# Editing a minibinder against a HIT domain-containing protein

The target is a HIT domain-containing protein: MAESVPKCLFCDIYQNKTEPIFYENEHFYARFDNFPASPGHCEIVSKRHVVSFFELTAEEAPFLLEANKEAKKIIDEKFHPDAYNIGVNDGEAAGRTIHHLHIHLIPRYSGDMENPRGGVRHIIPGKGDYTKQS

Starting minibinder: MTREELEAEYEALAERLARVPKDATKEQFLELLEEVEAESPDPRVLAYLPNWIWKNMPEIVDDEDLLAEFRAALKRQYEAAARAREERERRRQ

Predicted starting complex, target first:
Amino acid sequence: MAESVPKCLFCDIYQNKTEPIFYENEHFYARFDNFPASPGHCEIVSKRHVVSFFELTAEEAPFLLEANKEAKKIIDEKFHPDAYNIGVNDGEAAGRTIHHLHIHLIPRYSGDMENPRGGVRHIIPGKGDYTKQS
Amino acid sequence: MTREELEAEYEALAERLARVPKDATKEQFLELLEEVEAESPDPRVLAYLPNWIWKNMPEIVDDEDLLAEFRAALKRQYEAAARAREERERRRQ
């Protein structure tokens, strides 16, 4: 039990209270992103140290949905966004840098980018707007 | 703005926020909001301020007047960005 564990930001936040959280339930907590892409950008983070979204259990699944819904309510009340992108960087090739499951909840505001058509496709440069072809 | 420039803006803002007293008032945060908006056109820099307040000053985060001013400042920045895009399109014609 005294064995040292590798540092994990998201474990420390929950276990050692190193940063505030604004919501939690049995299996997840919500925190604001330290480098927000938009006002209200937050993450839904697993309490268990699990790395991949695909390692979640059936018992955990309803709590994930609940946490996202409650975080959305809180963000809606405070920031009045027009829309959301929701995503997981599952794997280093997808840009994950902290190896602990976190779901990004990214509020969107009308006018926040020139052409939002295509949504999450924009994470691949040049692949966003599927209606523009050469 | 480059990634390096954005990170420098965040560092500068974090240093300013570290000097904010625990008993800072809503009016002090409204003044800071005005300064940040005037100093940086990138909405991501402005977005850092309310996220910081939620982390460090939860009693202020529910203040509707402060929230309304954050939303108004954000709207101004997005409208300015849209106007700049329209001007660039006009010049291409």
């Amino acid at each position: 039990m005294a064995e040292s564990v590798p540092k994990c930001l998201f474990c420390d936040i929950y276990q050692n209270k190193t940063e505030p959280i604004f919501y939690e339930n049995e299996h997840f907590y919500a925190r604001f992103d330290n480098f927000p892409a938009s006002p209200g950008h937050c993450e839904i983070v697993s309490k268990r140290h699990v790395v991949s979204f695909f390692e979640l259990t059936a018992e955990e699944a309803p709590f994930l949905l609940e946490a996202n819904k409650e975080a959305k309510k809180i963000i809606d009340e405070k920031f009045h966004p027009d829309a959301y992108n929701i995503g997981v960087n599952d794997g280093e090739a997808a840009g994950r840098t902290i190896h602990h499951l976190h779901i990004h909840l990214i509020p969107r505001y009308s006018g926040d980018m020139e052409n939002p058509r295509g949504g999450v496709r924009h994470i691949i440069p040049g692949k966003g707007d599927y209606t523009k072809q050469s | 703005m480059t990634r390096e420039e954005l990170e420098a803006e965040y560092e500068a803002l974090a240093e300013r926020l570290a000097r904010v007293p625990k008993d800072a008032t809503k009016e002090q945060f409204l003044e800071l909001l005005e300064e940040v908006e005037a100093e940086s056109p990138d909405p991501r820099v402005l977005a850092y301020l309310p996220n910081w307040i939620w982390k460090n000053m939860p009693e202020i985060v529910d203040d509707e007047d402060l929230l309304a001013e954050f939303r108004a400042a954000l709207k101004r920045q997005y409208e300015a960005a849209a106007r700049a895009r329209e001007e660039r399109e006009r010049r291409r014609q």

All structures and binding outcomes here are predicted by computation, and none has been measured experimentally.

## Binder helix 3 and its neighbors

Problem: The starting binder has no reliable placement on the target, so its contacts are unknown. What comes of phenylalanine in place of Tyr10, valine in place of Asn51 and glutamine in place of Trp54?

Solution: The variant is computed to be unfavorable, leaving the start as the incumbent, the best design so far. It also lacks a reliable placement, so contacts cannot explain the result.

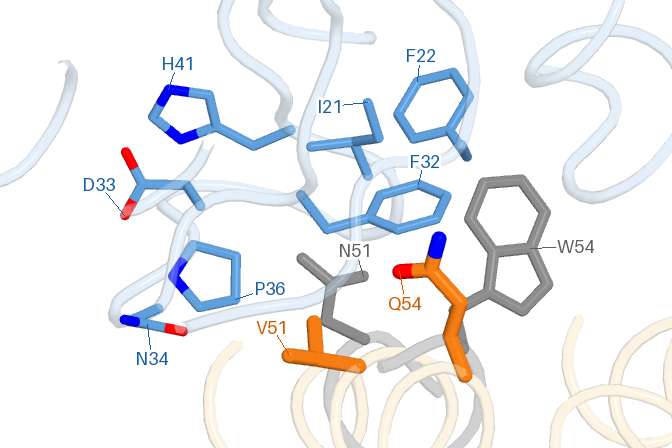
Valine in place of Asn51 and glutamine in place of Trp54, with old side chains gray, new ones orange and target residues, including Phe22, Phe32 and Asp33, blue. Each close-up shows one of several predicted models, with close polar atoms joined by dashes; the text follows the consensus of the predictions, so the two can differ.

Problem: What about leucine in place of Val61, in helix 4 of that unplaced binder?

Solution: This edit is computed to be favorable, and the variant becomes the incumbent. A definite pose emerges, in which Leu61 lies against target Lys78 and makes a backbone hydrogen bond to it. Leucine's longer reach may help.

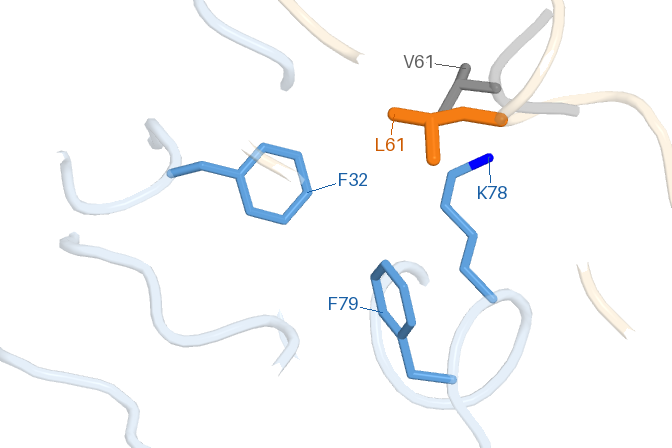
Leucine in place of Val61, with target Phe32, Lys78 and Phe79.

Problem: Binder Lys55, in helix 3, rests on target Pro20. How does leucine in place of Lys55 fare?

Solution: It is computed to be strongly unfavorable, and the pose becomes uncertain. Lysine may suit this spot by offering both a nonpolar stem and a charged tip.

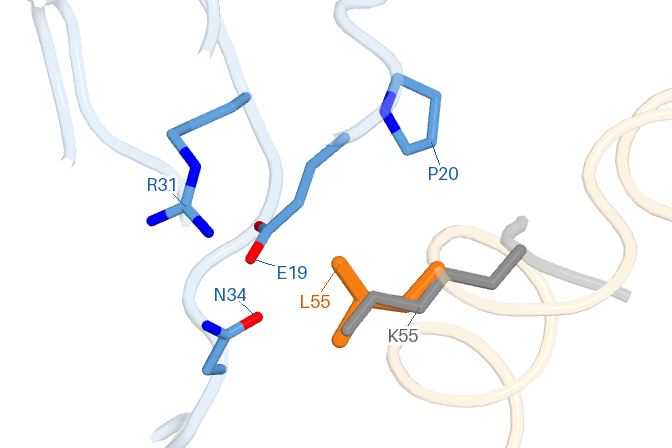
Leucine in place of Lys55, with target Glu19, Pro20, Arg31 and Asn34.

Problem: Binder Ala38, in helix 2, makes no lasting target contact. What does arginine in place of Ala38 do?

Solution: The effect is computed to be neutral, and the incumbent stays. Arginine finds no steady partner either, probably being too far away.

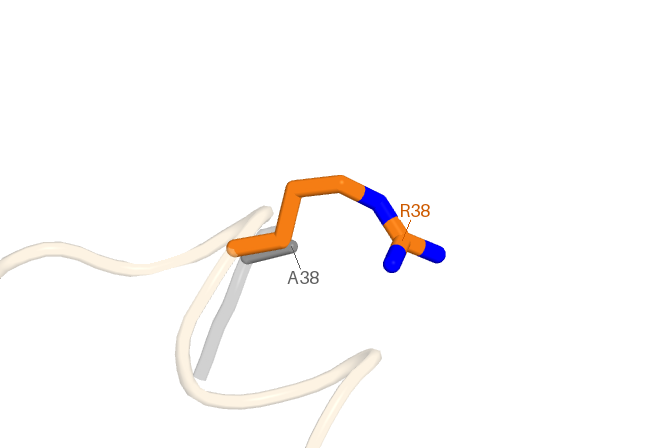
Arginine in place of Ala38, with no target residue near enough to draw.

## The target surface around Phe32 and Pro36

Problem: Binder Pro50 touches target Phe79, and binder Asn51 touches target Phe32 and Asp33. Binder Arg71 meets target Phe79 and hydrogen-bonds to target His80 and the Lys78 backbone. What follows from threonine in place of Pro50, phenylalanine in place of Asn51 and asparagine in place of Arg71?

Solution: Together they are computed to be strongly unfavorable, with no dependable pose. Asparagine may be too short for arginine's bonds, but no single edit can be blamed.

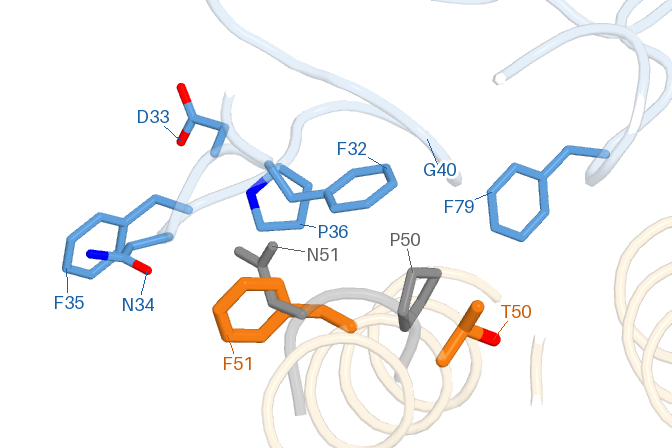
Phenylalanine in place of Asn51 and threonine in place of Pro50, overlaid on the earlier pose, with target Phe32, Asp33 and Phe79.

Problem: Besides touching target Phe32, binder Asn51 hydrogen-bonds to the backbone of target Asp33. What if the only edit is isoleucine in place of Asn51?

Solution: Isoleucine is computed to be highly unfavorable, and the binder's placement becomes unclear. Branching right beside the backbone may fit poorly here.

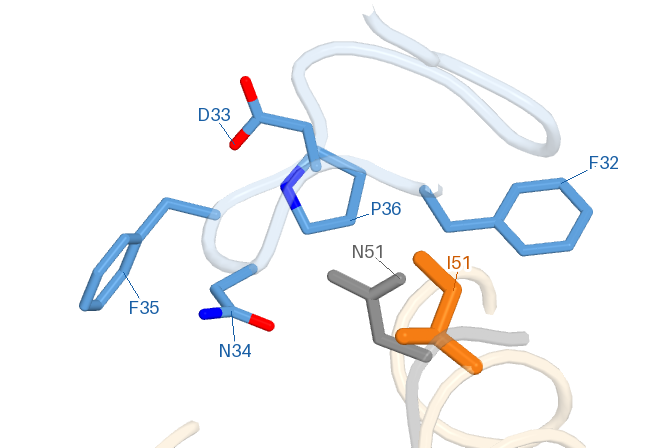
Isoleucine in place of Asn51, with target Phe32 through Pro36.

Problem: Binder Ala47 sits against target Pro36, Ser38 and Pro39, binder Tyr48 against target Pro36, and binder Leu67 against target Lys78. How do leucine in place of Ala47, proline in place of Tyr48 and tryptophan in place of Leu67 perform?

Solution: The set is computed to be unfavorable and yields no trustworthy pose. Proline could distort helix 3, or the larger side chains could crowd the interface.

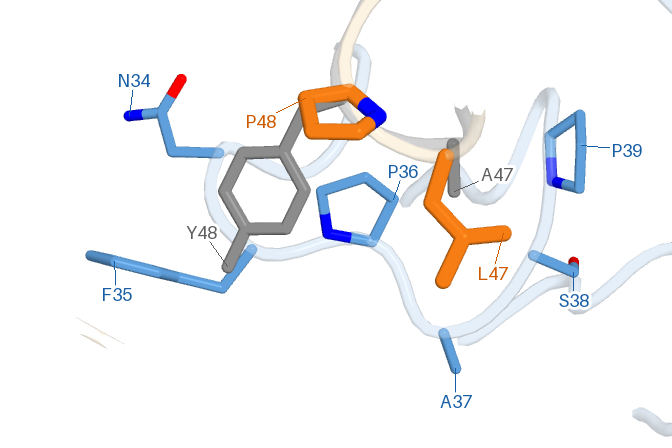
Leucine in place of Ala47 and proline in place of Tyr48, with target Pro36, Ser38 and Pro39.

Problem: Binder Trp54 covers target Pro20, Ile21, Phe22 and Phe32. What happens with leucine in place of Trp54?

Solution: The exchange is computed to be roughly neutral, so tryptophan stays. Leucine retains target Pro20 and Phe32, suggesting that a smaller hydrophobic group suffices in this pose.

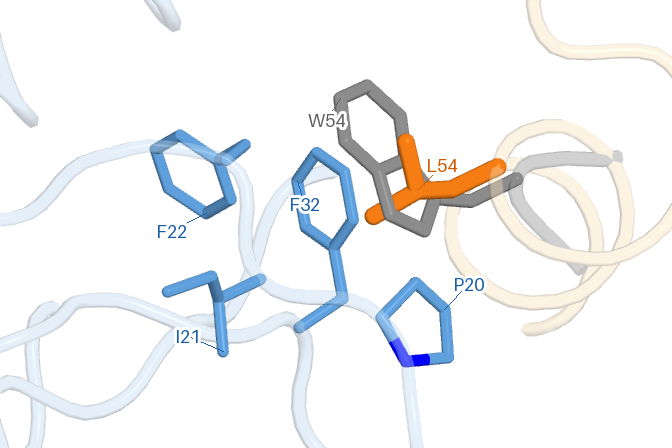
Leucine in place of Trp54, with target Pro20, Ile21, Phe22 and Phe32.

Problem: Binder Asn51 still contacts target Phe32 and Asp33. What is the effect of leucine in place of Asn51?

Solution: This variant is computed to be neutral and is not kept. Leu51 lies against target Asn34 and Pro36 instead. Binder Leu61 gains target Phe79, while binder Ala47 and Phe70 lose target Pro39. The hydrogen bond to target Asp33 thus seems dispensable when other packing compensates.

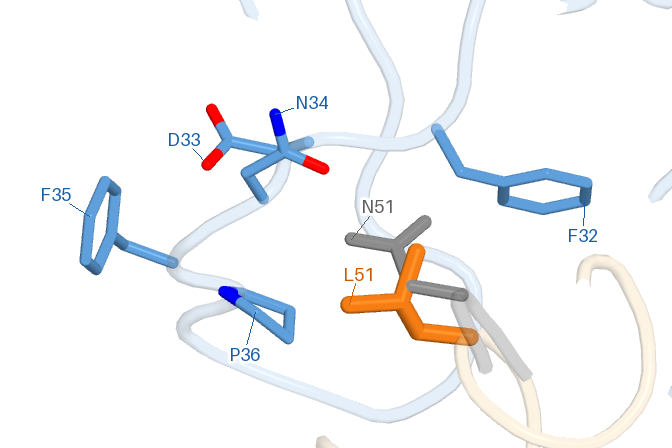
Leucine in place of Asn51, with target Phe32 through Pro36.

## Binder helices 3 and 5 along the target's loops

Problem: Binder Arg85, in helix 5, hydrogen-bonds to the backbone of target Gly111 and Met113 and leans on target Met113 and Glu114. How does leucine in place of Arg85 compare?

Solution: It is computed to be very unfavorable, leaving no clear pose. A likely reason is that leucine's side chain cannot donate hydrogen bonds to this loop.

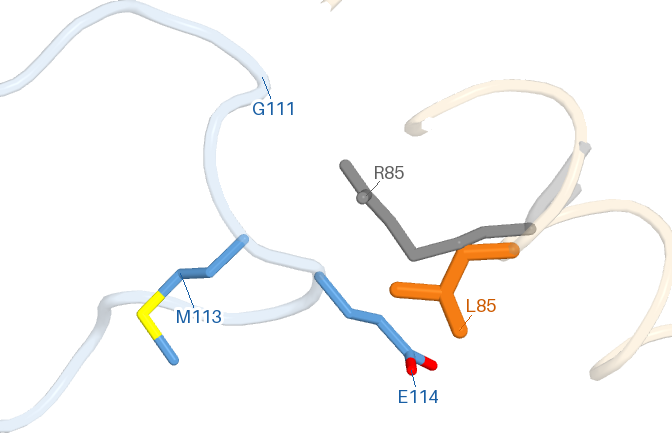
Leucine in place of Arg85, overlaid on the earlier pose, with target Gly111, Met113 and Glu114.

Problem: Back at the contact with target Phe32 and Asp33, what does tyrosine in place of Asn51 bring?

Solution: Tyrosine is computed to be strongly unfavorable, and the binder cannot be placed reliably. Since leucine is tolerated and isoleucine is not, shape probably matters, and a rigid ring may be too bulky.

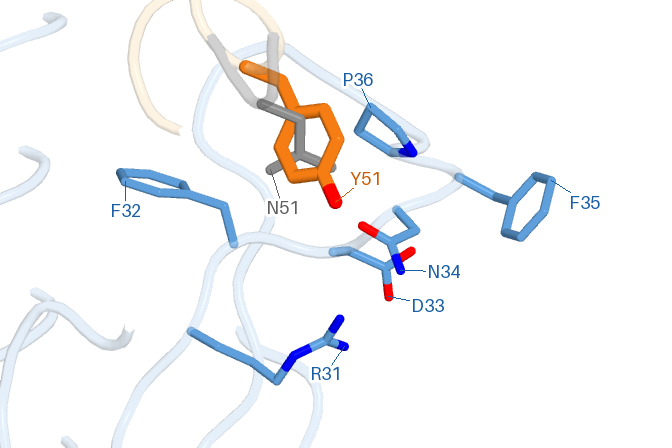
Tyrosine in place of Asn51, overlaid on the earlier pose, with target Arg31 through Pro36.

Problem: Binder Pro41, in a loop, and Leu66 and Ala68, in helix 5, have no persistent target contacts. What results from aspartate in place of Pro41, phenylalanine in place of Leu66 and arginine in place of Ala68?

Solution: The combination is computed to be favorable, and all three join Leu61 in the incumbent. None engages the target steadily, and binder Asn51 loses its packing against target Phe32, so contacts do not explain the gain.

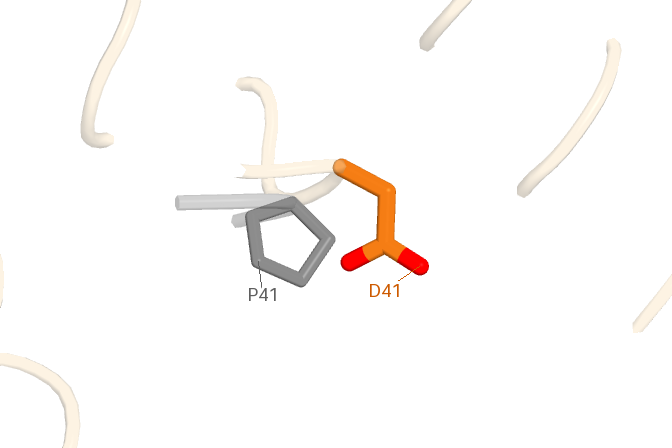
Aspartate in place of Pro41, with no target residue near enough to draw.

Problem: Binder Asn51 now only grazes target Asp33, Asn34 and Pro36. Binder Phe70 meets target Pro39 and Phe79, and binder Tyr78 meets target Tyr109, Gly111 and Asp112. What of serine in place of Asn51, histidine in place of Phe70 and histidine in place of Tyr78?

Solution: This trio is computed to be highly unfavorable, with no settled pose. Smaller, more polar rings may weaken helix 5's packing, though serine could also contribute.

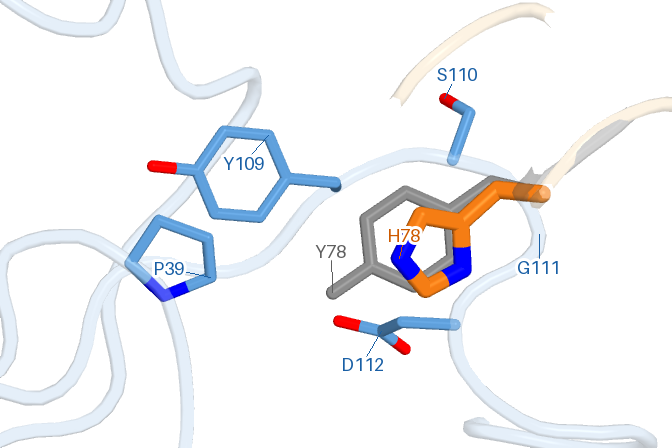
Histidine in place of Tyr78, overlaid on the earlier pose, with target Tyr109, Gly111 and Asp112.

## Around target Phe79

Problem: Binder Pro50, within helix 3, presses on target Phe79. How does glycine in place of Pro50 turn out?

Solution: Glycine is computed to be strongly favorable and enters the incumbent. It only brushes target Phe79, and the pose shifts. Binder Asn51 gains packing against target Pro36 and hydrogen bonds to the backbone of target Gly40 and His41. Binder Leu61 and Arg71 lose their hydrogen bonds with target Lys78, and Arg71 stops packing against target Phe79. Removing proline's ring may let helix 3 sit more snugly.

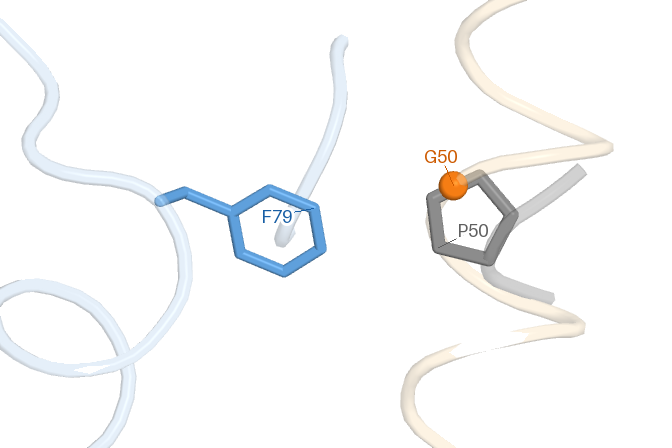
Glycine in place of Pro50, with target Phe79.

Problem: Binder Phe70 lies against target Pro39 and Phe79. What does tyrosine in place of Phe70 do?

Solution: The edit is computed to be neutral, so phenylalanine remains. Tyrosine keeps both contacts, and its hydroxyl apparently adds little.

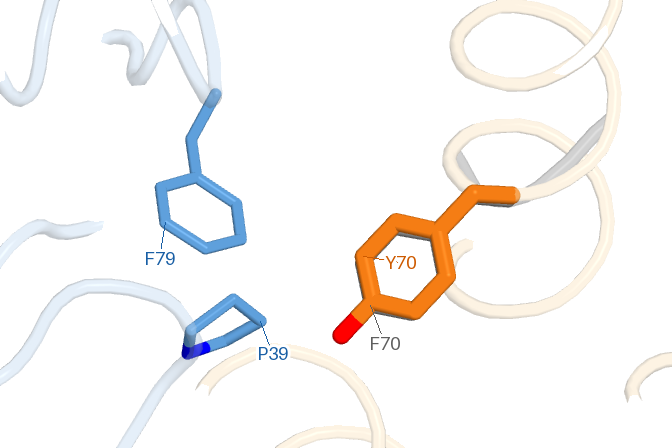
Tyrosine in place of Phe70, with target Pro39 and Phe79.

Problem: Binder Leu61 nestles against target Lys78 and Phe79. How does tryptophan in place of Leu61 fare?

Solution: It is computed to be strongly unfavorable, although tryptophan keeps both partners. Binder Arg44, Asn51 and Trp54 gain target Ala37, Phe32 and Pro20, respectively. However, binder Ala47 loses target Ser38, and Asn51 loses target Pro36 and its bond to target Gly40. The larger ring may push helix 3 out of position.

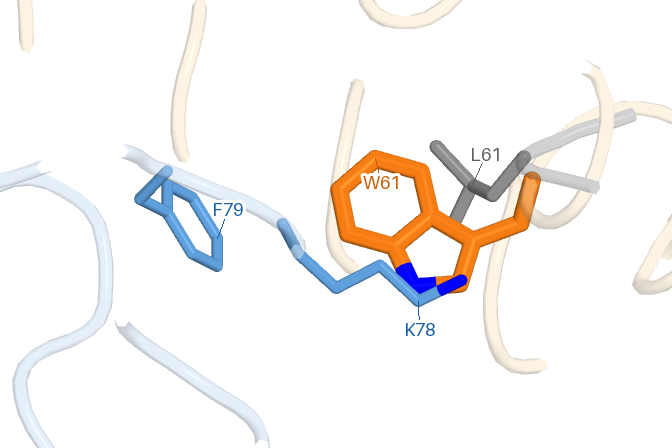
Tryptophan in place of Leu61, with the old binder overlaid on the new pose beside target Lys78 and Phe79.

## The whole interface

The best design carries aspartate in place of Pro41, glycine in place of Pro50, leucine in place of Val61, phenylalanine in place of Leu66 and arginine in place of Ala68. Relative to the start it is computed to be strongly favorable, and its interface is predicted with confidence.

Final sequence: MTREELEAEYEALAERLARVPKDATKEQFLELLEEVEAESDDPRVLAYLGNWIWKNMPEILDDEDFLREFRAALKRQYEAAARAREERERRRQ

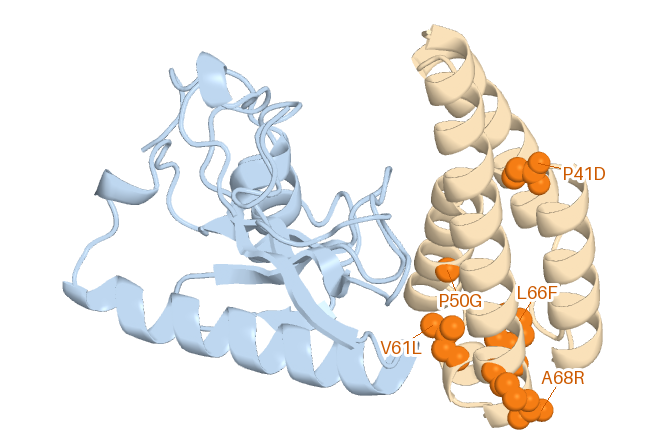
The final complex, with the target pale blue, the binder pale orange and side chains that differ from the start as orange spheres.

The predictions favor hydrophobic side chains around target Phe79. Binder Trp54 spans a patch that also includes target Phe22, Phe32, Ile74 and Ile75, though leucine served about as well in the earlier pose. Binder Leu61, Leu67 and Phe70 surround the same Phe79. Position 61 favors leucine over valine or tryptophan, and position 70 accepts phenylalanine or tyrosine.

In helix 3, the predictions favor glycine over proline at position 50, with small Ala47 beside target Pro36 and Asn51 bonding to the backbone of target Asp33, Gly40 and His41. In helix 5, binder Leu74 and aromatic Tyr78 cover target Tyr109. Charged side chains complete the modelled interface: binder Lys55 hydrogen-bonds to target Asn34, and binder Asp62, Arg71 and Arg85 form salt bridges with target Lys78, Asp82 and Glu114, respectively.

The clearest binder choices to avoid, by these predictions, are leucine at 55 or 85, isoleucine or tyrosine at 51, and tryptophan at 61.